Engineer: The target is D,D-heptose 1,7-bisphosphate phosphatase from Desulfovibrionaceae: MKKYILLDRDGTIIVDKHYLSDPEGVEILPNAEDGLKLMQDAGFGLIVVTNQSGIGRGYYSEDDMNAVNSRMEEMLSKSGIKFDAIYHCPHAPEQNCNCRKPAPGMFDNAIKEFKMVPTDCYVIGDKICDIELGLARGASTILVRTGKGMKEEPQCEGKATYIADDLLRAAEFIINR

The starting design is a 74-residue minibinder: DKEEEEIIKEMEEKIKELEKNRGNTKKFKKQVDKILKEFVKLIKKYKKNKKMRKALDELWDKFEDIPEENGFEL

In silico complex, binder last:
Amino acid sequence: MKKYILLDRDGTIIVDKHYLSDPEGVEILPNAEDGLKLMQDAGFGLIVVTNQSGIGRGYYSEDDMNAVNSRMEEMLSKSGIKFDAIYHCPHAPEQNCNCRKPAPGMFDNAIKEFKMVPTDCYVIGDKICDIELGLARGASTILVRTGKGMKEEPQCEGKATYIADDLLRAAEFIINR
Amino acid sequence: DKEEEEIIKEMEEKIKELEKNRGNTKKFKKQVDKILKEFVKLIKKYKKNKKMRKALDELWDKFEDIPEENGFEL
Repeated sequence: MKKYILLDRDGTIIVDKHYLSDPEGVEILPNAEDGLKLMQDAGFGLIVVTNQSGIGRGYYSEDDMNAVNSRMEEMLSKSGIKFDAIYHCPHAPEQNCNCRKPAPGMFDNAIKEFKMVPTDCYVIGDKICDIELGLARGASTILVRTGKGMKEEPQCEGKATYIADDLLRAAEFIINR
Repeated sequence: DKEEEEIIKEMEEKIKELEKNRGNTKKFKKQVDKILKEFVKLIKKYKKNKKMRKALDELWDKFEDIPEENGFEL
């Protein structure tokens, strides 16, 4: 049975630039490429789940987000990294949708599309909402200290399976577990 | 550039005023939204200006916790 890693985008894979809408602004975080490659080489599928409230707020479009995601994919493809899917929530928090993390809508869509066993999966991100997303379906959860992770760490103690300095350290934990 | 320095100063003043208006949820939310829109515009305008991008990132760091500490999720 193929296992999956669900990944936050901003602050986990790429530098968080706060409502990033320009593909030229994409910067891969240190050690993120190596971490993704390690997990993929171990046989995990890679899936992005990202809150994109700038769309619902009217700051940028779906097309702007797609261009940013495509640039990230292009940069990572040079090392043979391929995401199986990218899911997003376009809503502002006040819209009370079912897909903005920690609500499980994106995870549930991925479970259905890929026939996942959630308890065999990992969710990795830099915020408590990523940890709570994973907990909602019984996945293992890893907080990374990149992005907002250092600030978020106190809320994640006792909830996250592991707290890693970055995506490479998260990948090493997963592989050696 | 003098114009760039004034833009940064104006943003600093908006963030400072936001902090003084804690506890007024409707006015506070409108101020947060205006500041967010301005950040988005300035980041796009100055995307190739590393000095301004650094200054805007520093302003963002001063700003980002204020809305969340007052019930406005970013």

How does it sit?

Analyst: All structures and binding effects here are predictions from modelled interfaces, not measurements. The binder's second helix lays Leu36 and Val40 against target Tyr19 and Tyr59. On its third helix, Trp60 meets target His18 and Tyr19, while Glu64 and Asp65 pair with target Lys148 and Lys151. Its terminal strand runs past target Arg57, Pro93 and Arg100.

Engineer: What happens on changing binder glutamate 64 to methionine?

Analyst: Predicted affinity decreases sharply. Uncharged methionine cannot keep the salt bridge to target Lys148, and the binder has no reliable placement. That suggests the charge helps position it.

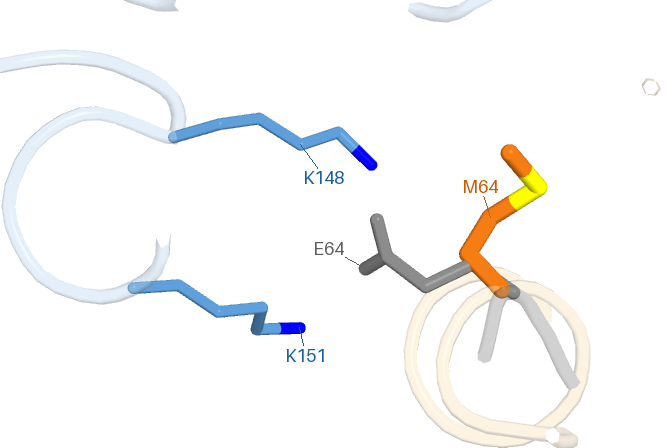
Glutamate 64 to methionine, overlaid on the earlier pose, with the old side chain gray, the new orange, and target Lys148 and Lys151 blue. The close-ups each come from a single predicted structure, whose polar contacts are dashed; the text goes by what most predictions agree on, which may be fewer bonds.

Engineer: And glutamate 5 to lysine with glutamate 73 to glutamine?

Analyst: Predicted affinity is about unchanged, so neither is kept. Position 5 makes no lasting contact. Binder Gln73 loses the salt bridge to target Arg100 but retains the backbone hydrogen bond to Arg57 and the contact with Pro93.

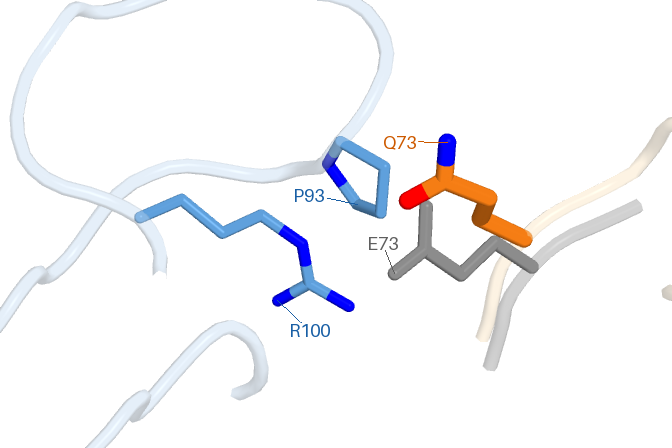
Glutamate 73 to glutamine, beside target Pro93 and Arg100.

Engineer: What about phenylalanine 72 to serine with glutamate 73 to alanine?

Analyst: There is a large decrease in predicted affinity. Binder Phe72 lay against target Arg57, and Glu73 reached Pro93 and Arg100. With both shortened, no dependable binding arrangement emerges, though neither change can be singled out.

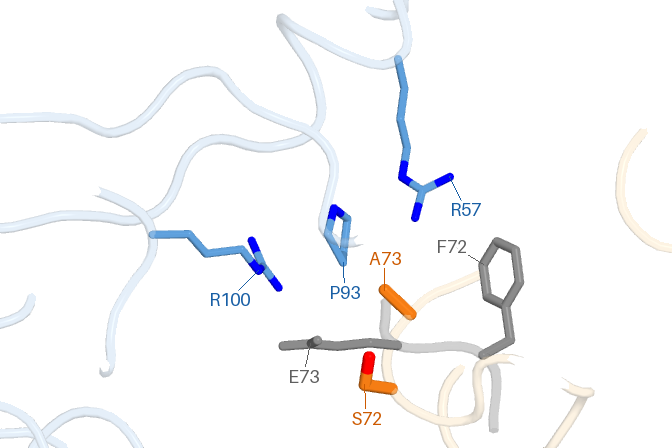
Glutamate 73 to alanine and phenylalanine 72 to serine, with target Arg57, Pro93 and Arg100.

Engineer: Lysine 47 to tyrosine, with glutamate 64 to aspartate?

Analyst: Predicted affinity holds level, and the starting design stays. Binder Tyr47 replaces a salt bridge to target Asp22 with a hydrogen bond and contact along Asp22, Glu24 and Gly25. Binder Asp64 pairs with target Lys148 and Lys151, so a shorter acid seems tolerable here.

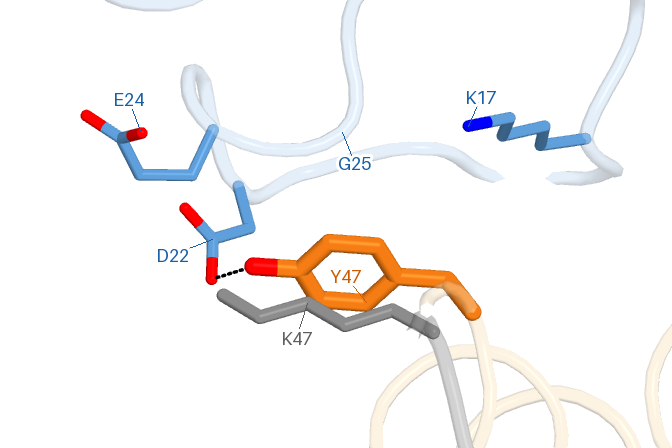
Lysine 47 to tyrosine, with the old binder overlaid on the new pose, near target Lys17, Asp22, Glu24 and Gly25.

Engineer: How about aspartate 57 to glutamate with glutamate 73 to glutamine?

Analyst: Predicted affinity increases, and this becomes the working design. Binder Asp57 had no stable contact, whereas Glu57, one carbon longer, rests against target His18 and hydrogen-bonds to it. Gln73 behaves as it did in the earlier neutral step, so the added reach is the likelier cause, though it is not tested alone.

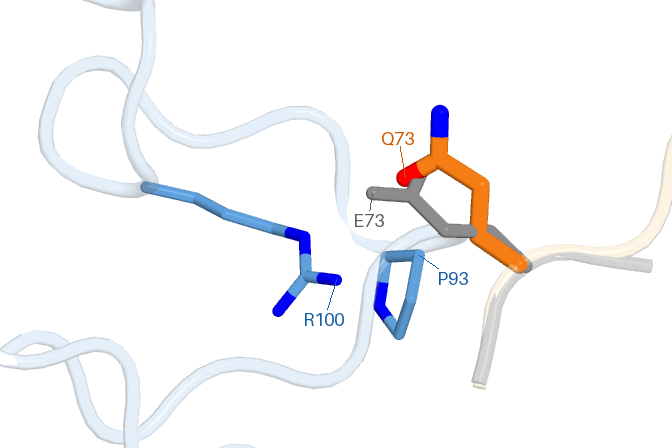
Glutamate 73 to glutamine, with target Pro93 and Arg100.

Engineer: What does isoleucine 35 to threonine do?

Analyst: It increases predicted affinity and is carried forward. Neither side chain at this second-helix position steadily touches the target. However, binder Leu36 gains contact with target Arg57, and binder Arg53 no longer crowds the similarly charged target Lys17. The effect may be an indirect shift in seating.

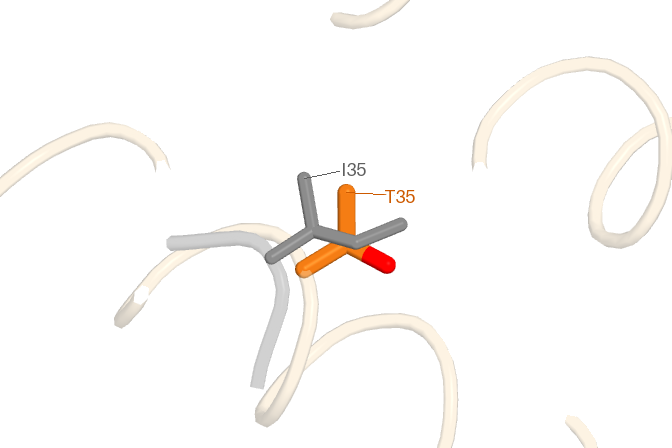
Isoleucine 35 to threonine, with no target residue near enough to draw.

Engineer: And lysine 30 to alanine?

Analyst: Predicted affinity hardly moves, so the change is dropped. Both residues, also on the second helix, lack any persistent target contact.

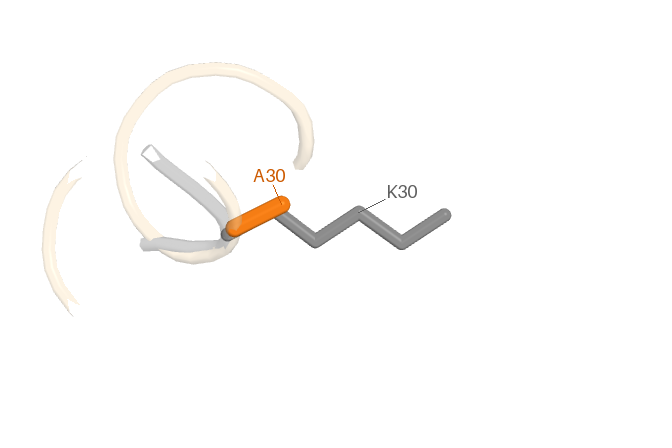
Lysine 30 to alanine, with no target residue within drawing range.

Engineer: Leucine 36 to methionine, together with glutamate 64 to aspartate?

Analyst: Predicted affinity decreases greatly. Binder Met36 keeps target Tyr19 and Arg57 but loses Tyr59, while Asp64 pairs only with target Lys148, where Glu64 also reaches Lys151. Binder Val40 and Ile43 come away from target Tyr19 and His18, respectively. Since Asp64 appeared in a neutral step, losing leucine's branched shape is the stronger suspect, but that is an inference.

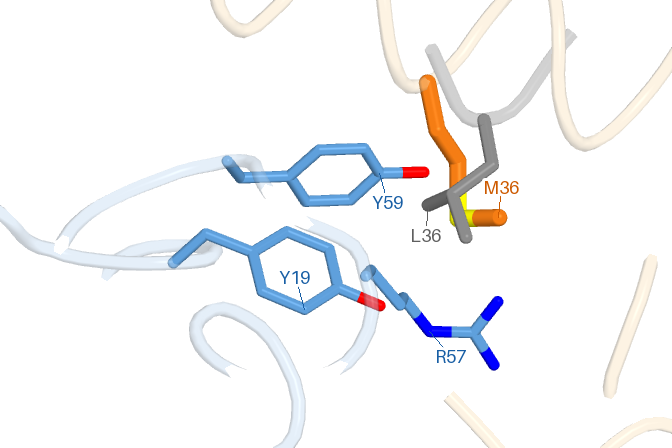
Leucine 36 to methionine, among target Tyr19, Arg57 and Tyr59.

Engineer: What of lysine 44 to tyrosine, proline 67 to alanine and phenylalanine 72 to tyrosine?

Analyst: Predicted affinity increases, and all three join the working design. The contacts do not explain why. Binder Tyr44 only grazes target Ser21 and Asp22, where lysine grazed Ser21. Positions 67 and 72 have no steady contact just before or after, and binder Leu74 loses its backbone hydrogen bond to target Arg100. Removing proline may steady the third helix.

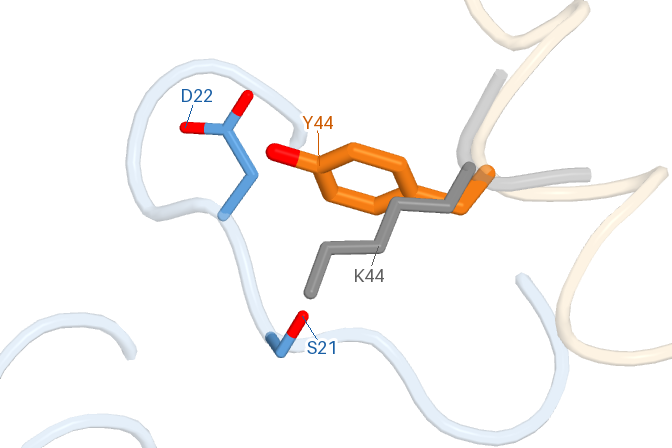
Lysine 44 to tyrosine, near target Ser21 and Asp22.

Engineer: Lysine 29 to tyrosine with valine 40 to isoleucine?

Analyst: That pair decreases predicted affinity. Position 29 loses a faint contact with target Glu94, while Ile40 meets the same target tyrosines as valine. Elsewhere, binder Glu68 loses its salt bridge to target Lys148, and Gln73 its hydrogen bond to target Arg100. Added bulk might nudge the binder, but the cause is unresolved.

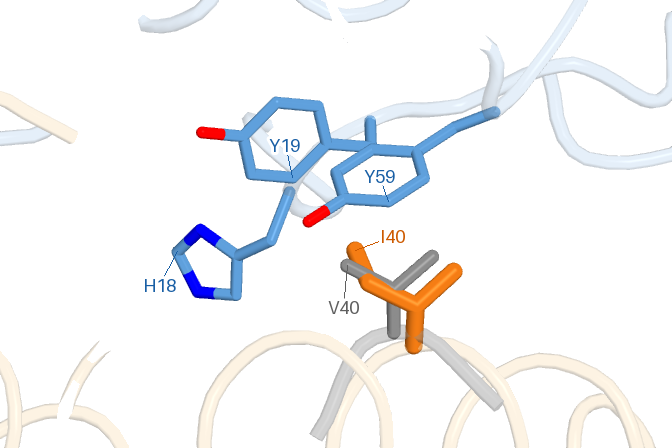
Valine 40 to isoleucine, beside target His18, Tyr19 and Tyr59.

Engineer: How do isoleucine 43 to methionine, lysine 47 to isoleucine and leucine 74 to asparagine fare?

Analyst: Predicted affinity stays much the same, and none is adopted. Binder Met43 sits more loosely on target His18, and Ile47 trades the Asp22 salt bridge for contact with target Lys17 and Gly25. Binder Asn74, replacing a leucine that only skimmed the surface, hydrogen-bonds to target Tyr19 and Ser53, the latter through backbone. Gains and losses may cancel.

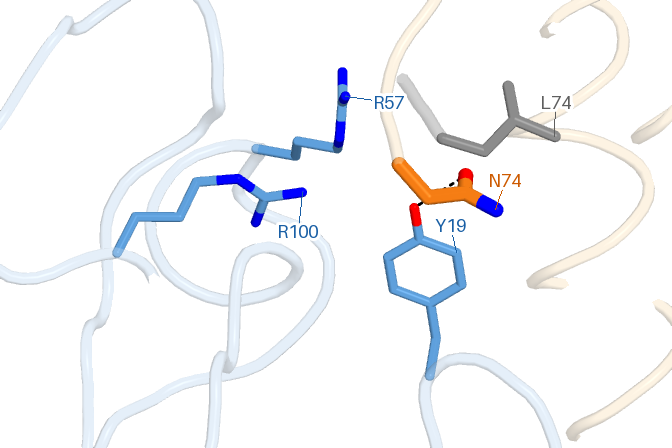
Leucine 74 to asparagine, with target Tyr19, Arg57 and Arg100.

Engineer: And leucine 36 to valine, glutamate 68 to tryptophan and leucine 74 to tryptophan?

Analyst: A steep decrease in predicted affinity follows. The shorter Val36 misses target Arg57. Binder Trp68 gives up the Lys148 salt bridge and hydrogen-bonds to target Glu152, while Trp74 makes a backbone hydrogen bond to target Arg100. Binder Ile43 and Glu57 both lose target His18, so the new bonds apparently cannot offset the disruption.

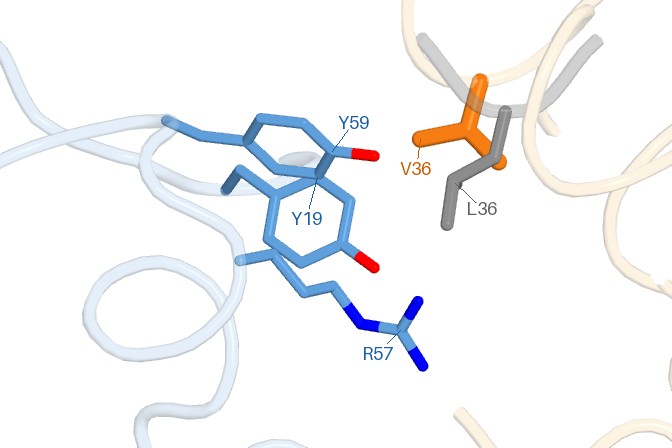
Leucine 36 to valine, among target Tyr19, Arg57 and Tyr59.

Engineer: What about lysine 29 to arginine?

Analyst: Predicted affinity is essentially level, so lysine stays. The charge is preserved, and the lost contact with target Glu94 was marginal. Binder Tyr72 gains a hydrogen bond to target Arg57 without evident benefit.

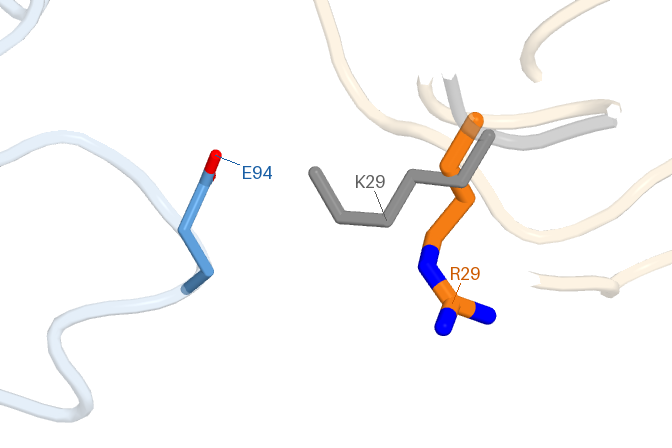
Lysine 29 to arginine, near target Glu94.

Engineer: Tyrosine 44 to asparagine?

Analyst: Predicted affinity decreases. Binder Asn44 still brushes target Ser21 but no longer Asp22. Farther off, target Lys148 loses its packing with binder Glu64 and its salt bridge with Glu68. The ring may help seat the binder despite its light contact.

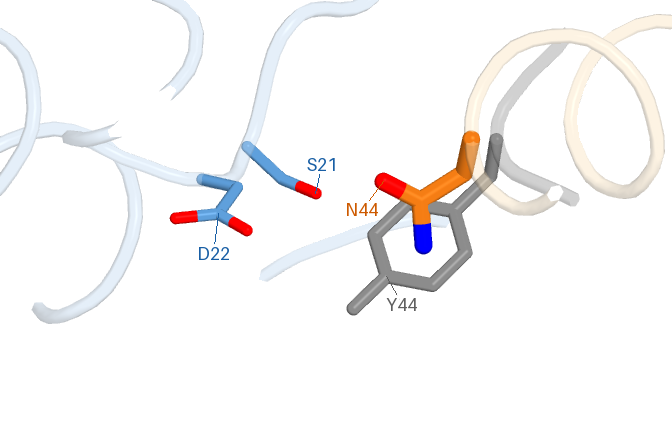
Tyrosine 44 to asparagine, near target Ser21 and Asp22.

Engineer: And isoleucine 43 to alanine with glutamate 57 to asparagine?

Analyst: This step decreases predicted affinity. Both original side chains press against target His18, while their shorter replacements merely brush it, and the hydrogen bond disappears. Binder Glu68 and Gln73 also lose their bonds to target Lys148 and Arg100. Reduced reach is a plausible cause, though the two changes are not separated.

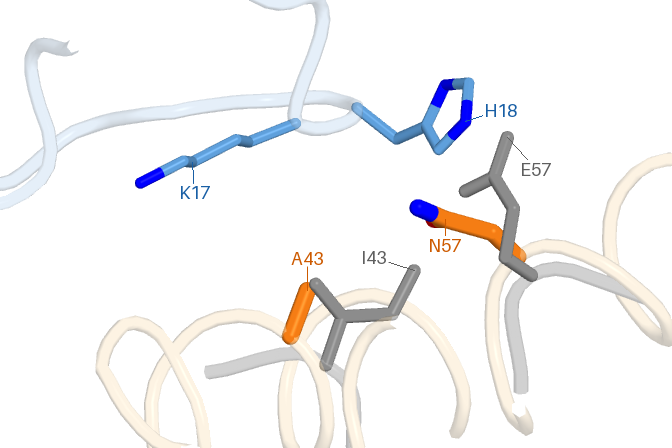
Isoleucine 43 to alanine and glutamate 57 to asparagine, with target Lys17 and His18.

Engineer: Which design comes out best overall?

Analyst: The working design, with predicted affinity far above the start: DKEEEEIIKEMEEKIKELEKNRGNTKKFKKQVDKTLKEFVKLIYKYKKNKKMRKALEELWDKFEDIAEENGYQL

It carries isoleucine 35 to threonine, lysine 44 to tyrosine, aspartate 57 to glutamate, proline 67 to alanine, phenylalanine 72 to tyrosine and glutamate 73 to glutamine. Its interface is modelled with confidence.

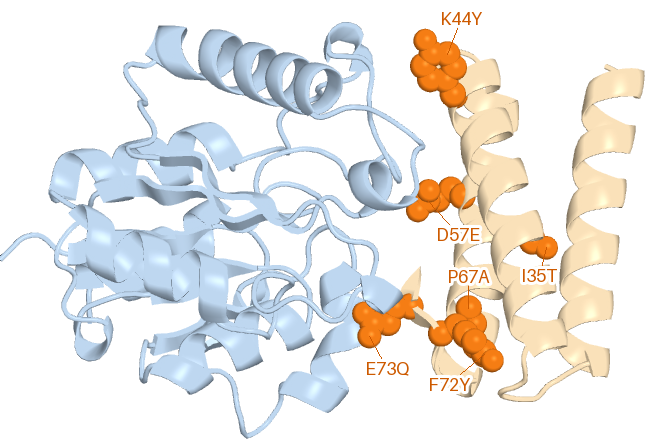
The whole final complex, with the target pale blue, the binder pale orange and side chains that differ from the start as orange spheres.

Engineer: So what does this target want from a binder?

Analyst: The predictions favor branched hydrophobic side chains, binder Leu36 and Val40, against target Tyr19 and Tyr59. Around target His18, they favor binder Ile43, the aromatic Trp60 and a hydrogen-bonding partner with the reach of Glu57. Acids at binder positions 64, 65 and 68 complement target Lys148 and Lys151. Position 73 accepts glutamate or glutamine, and Thr35 and Tyr44 are preferred despite little direct contact.

They argue against methionine at 64, asparagine at 44, and shortening 72 and 73 or 43 and 57 together. Replacing Leu36 also looks risky, since both steps that do so sharply decrease predicted affinity, although each includes other changes.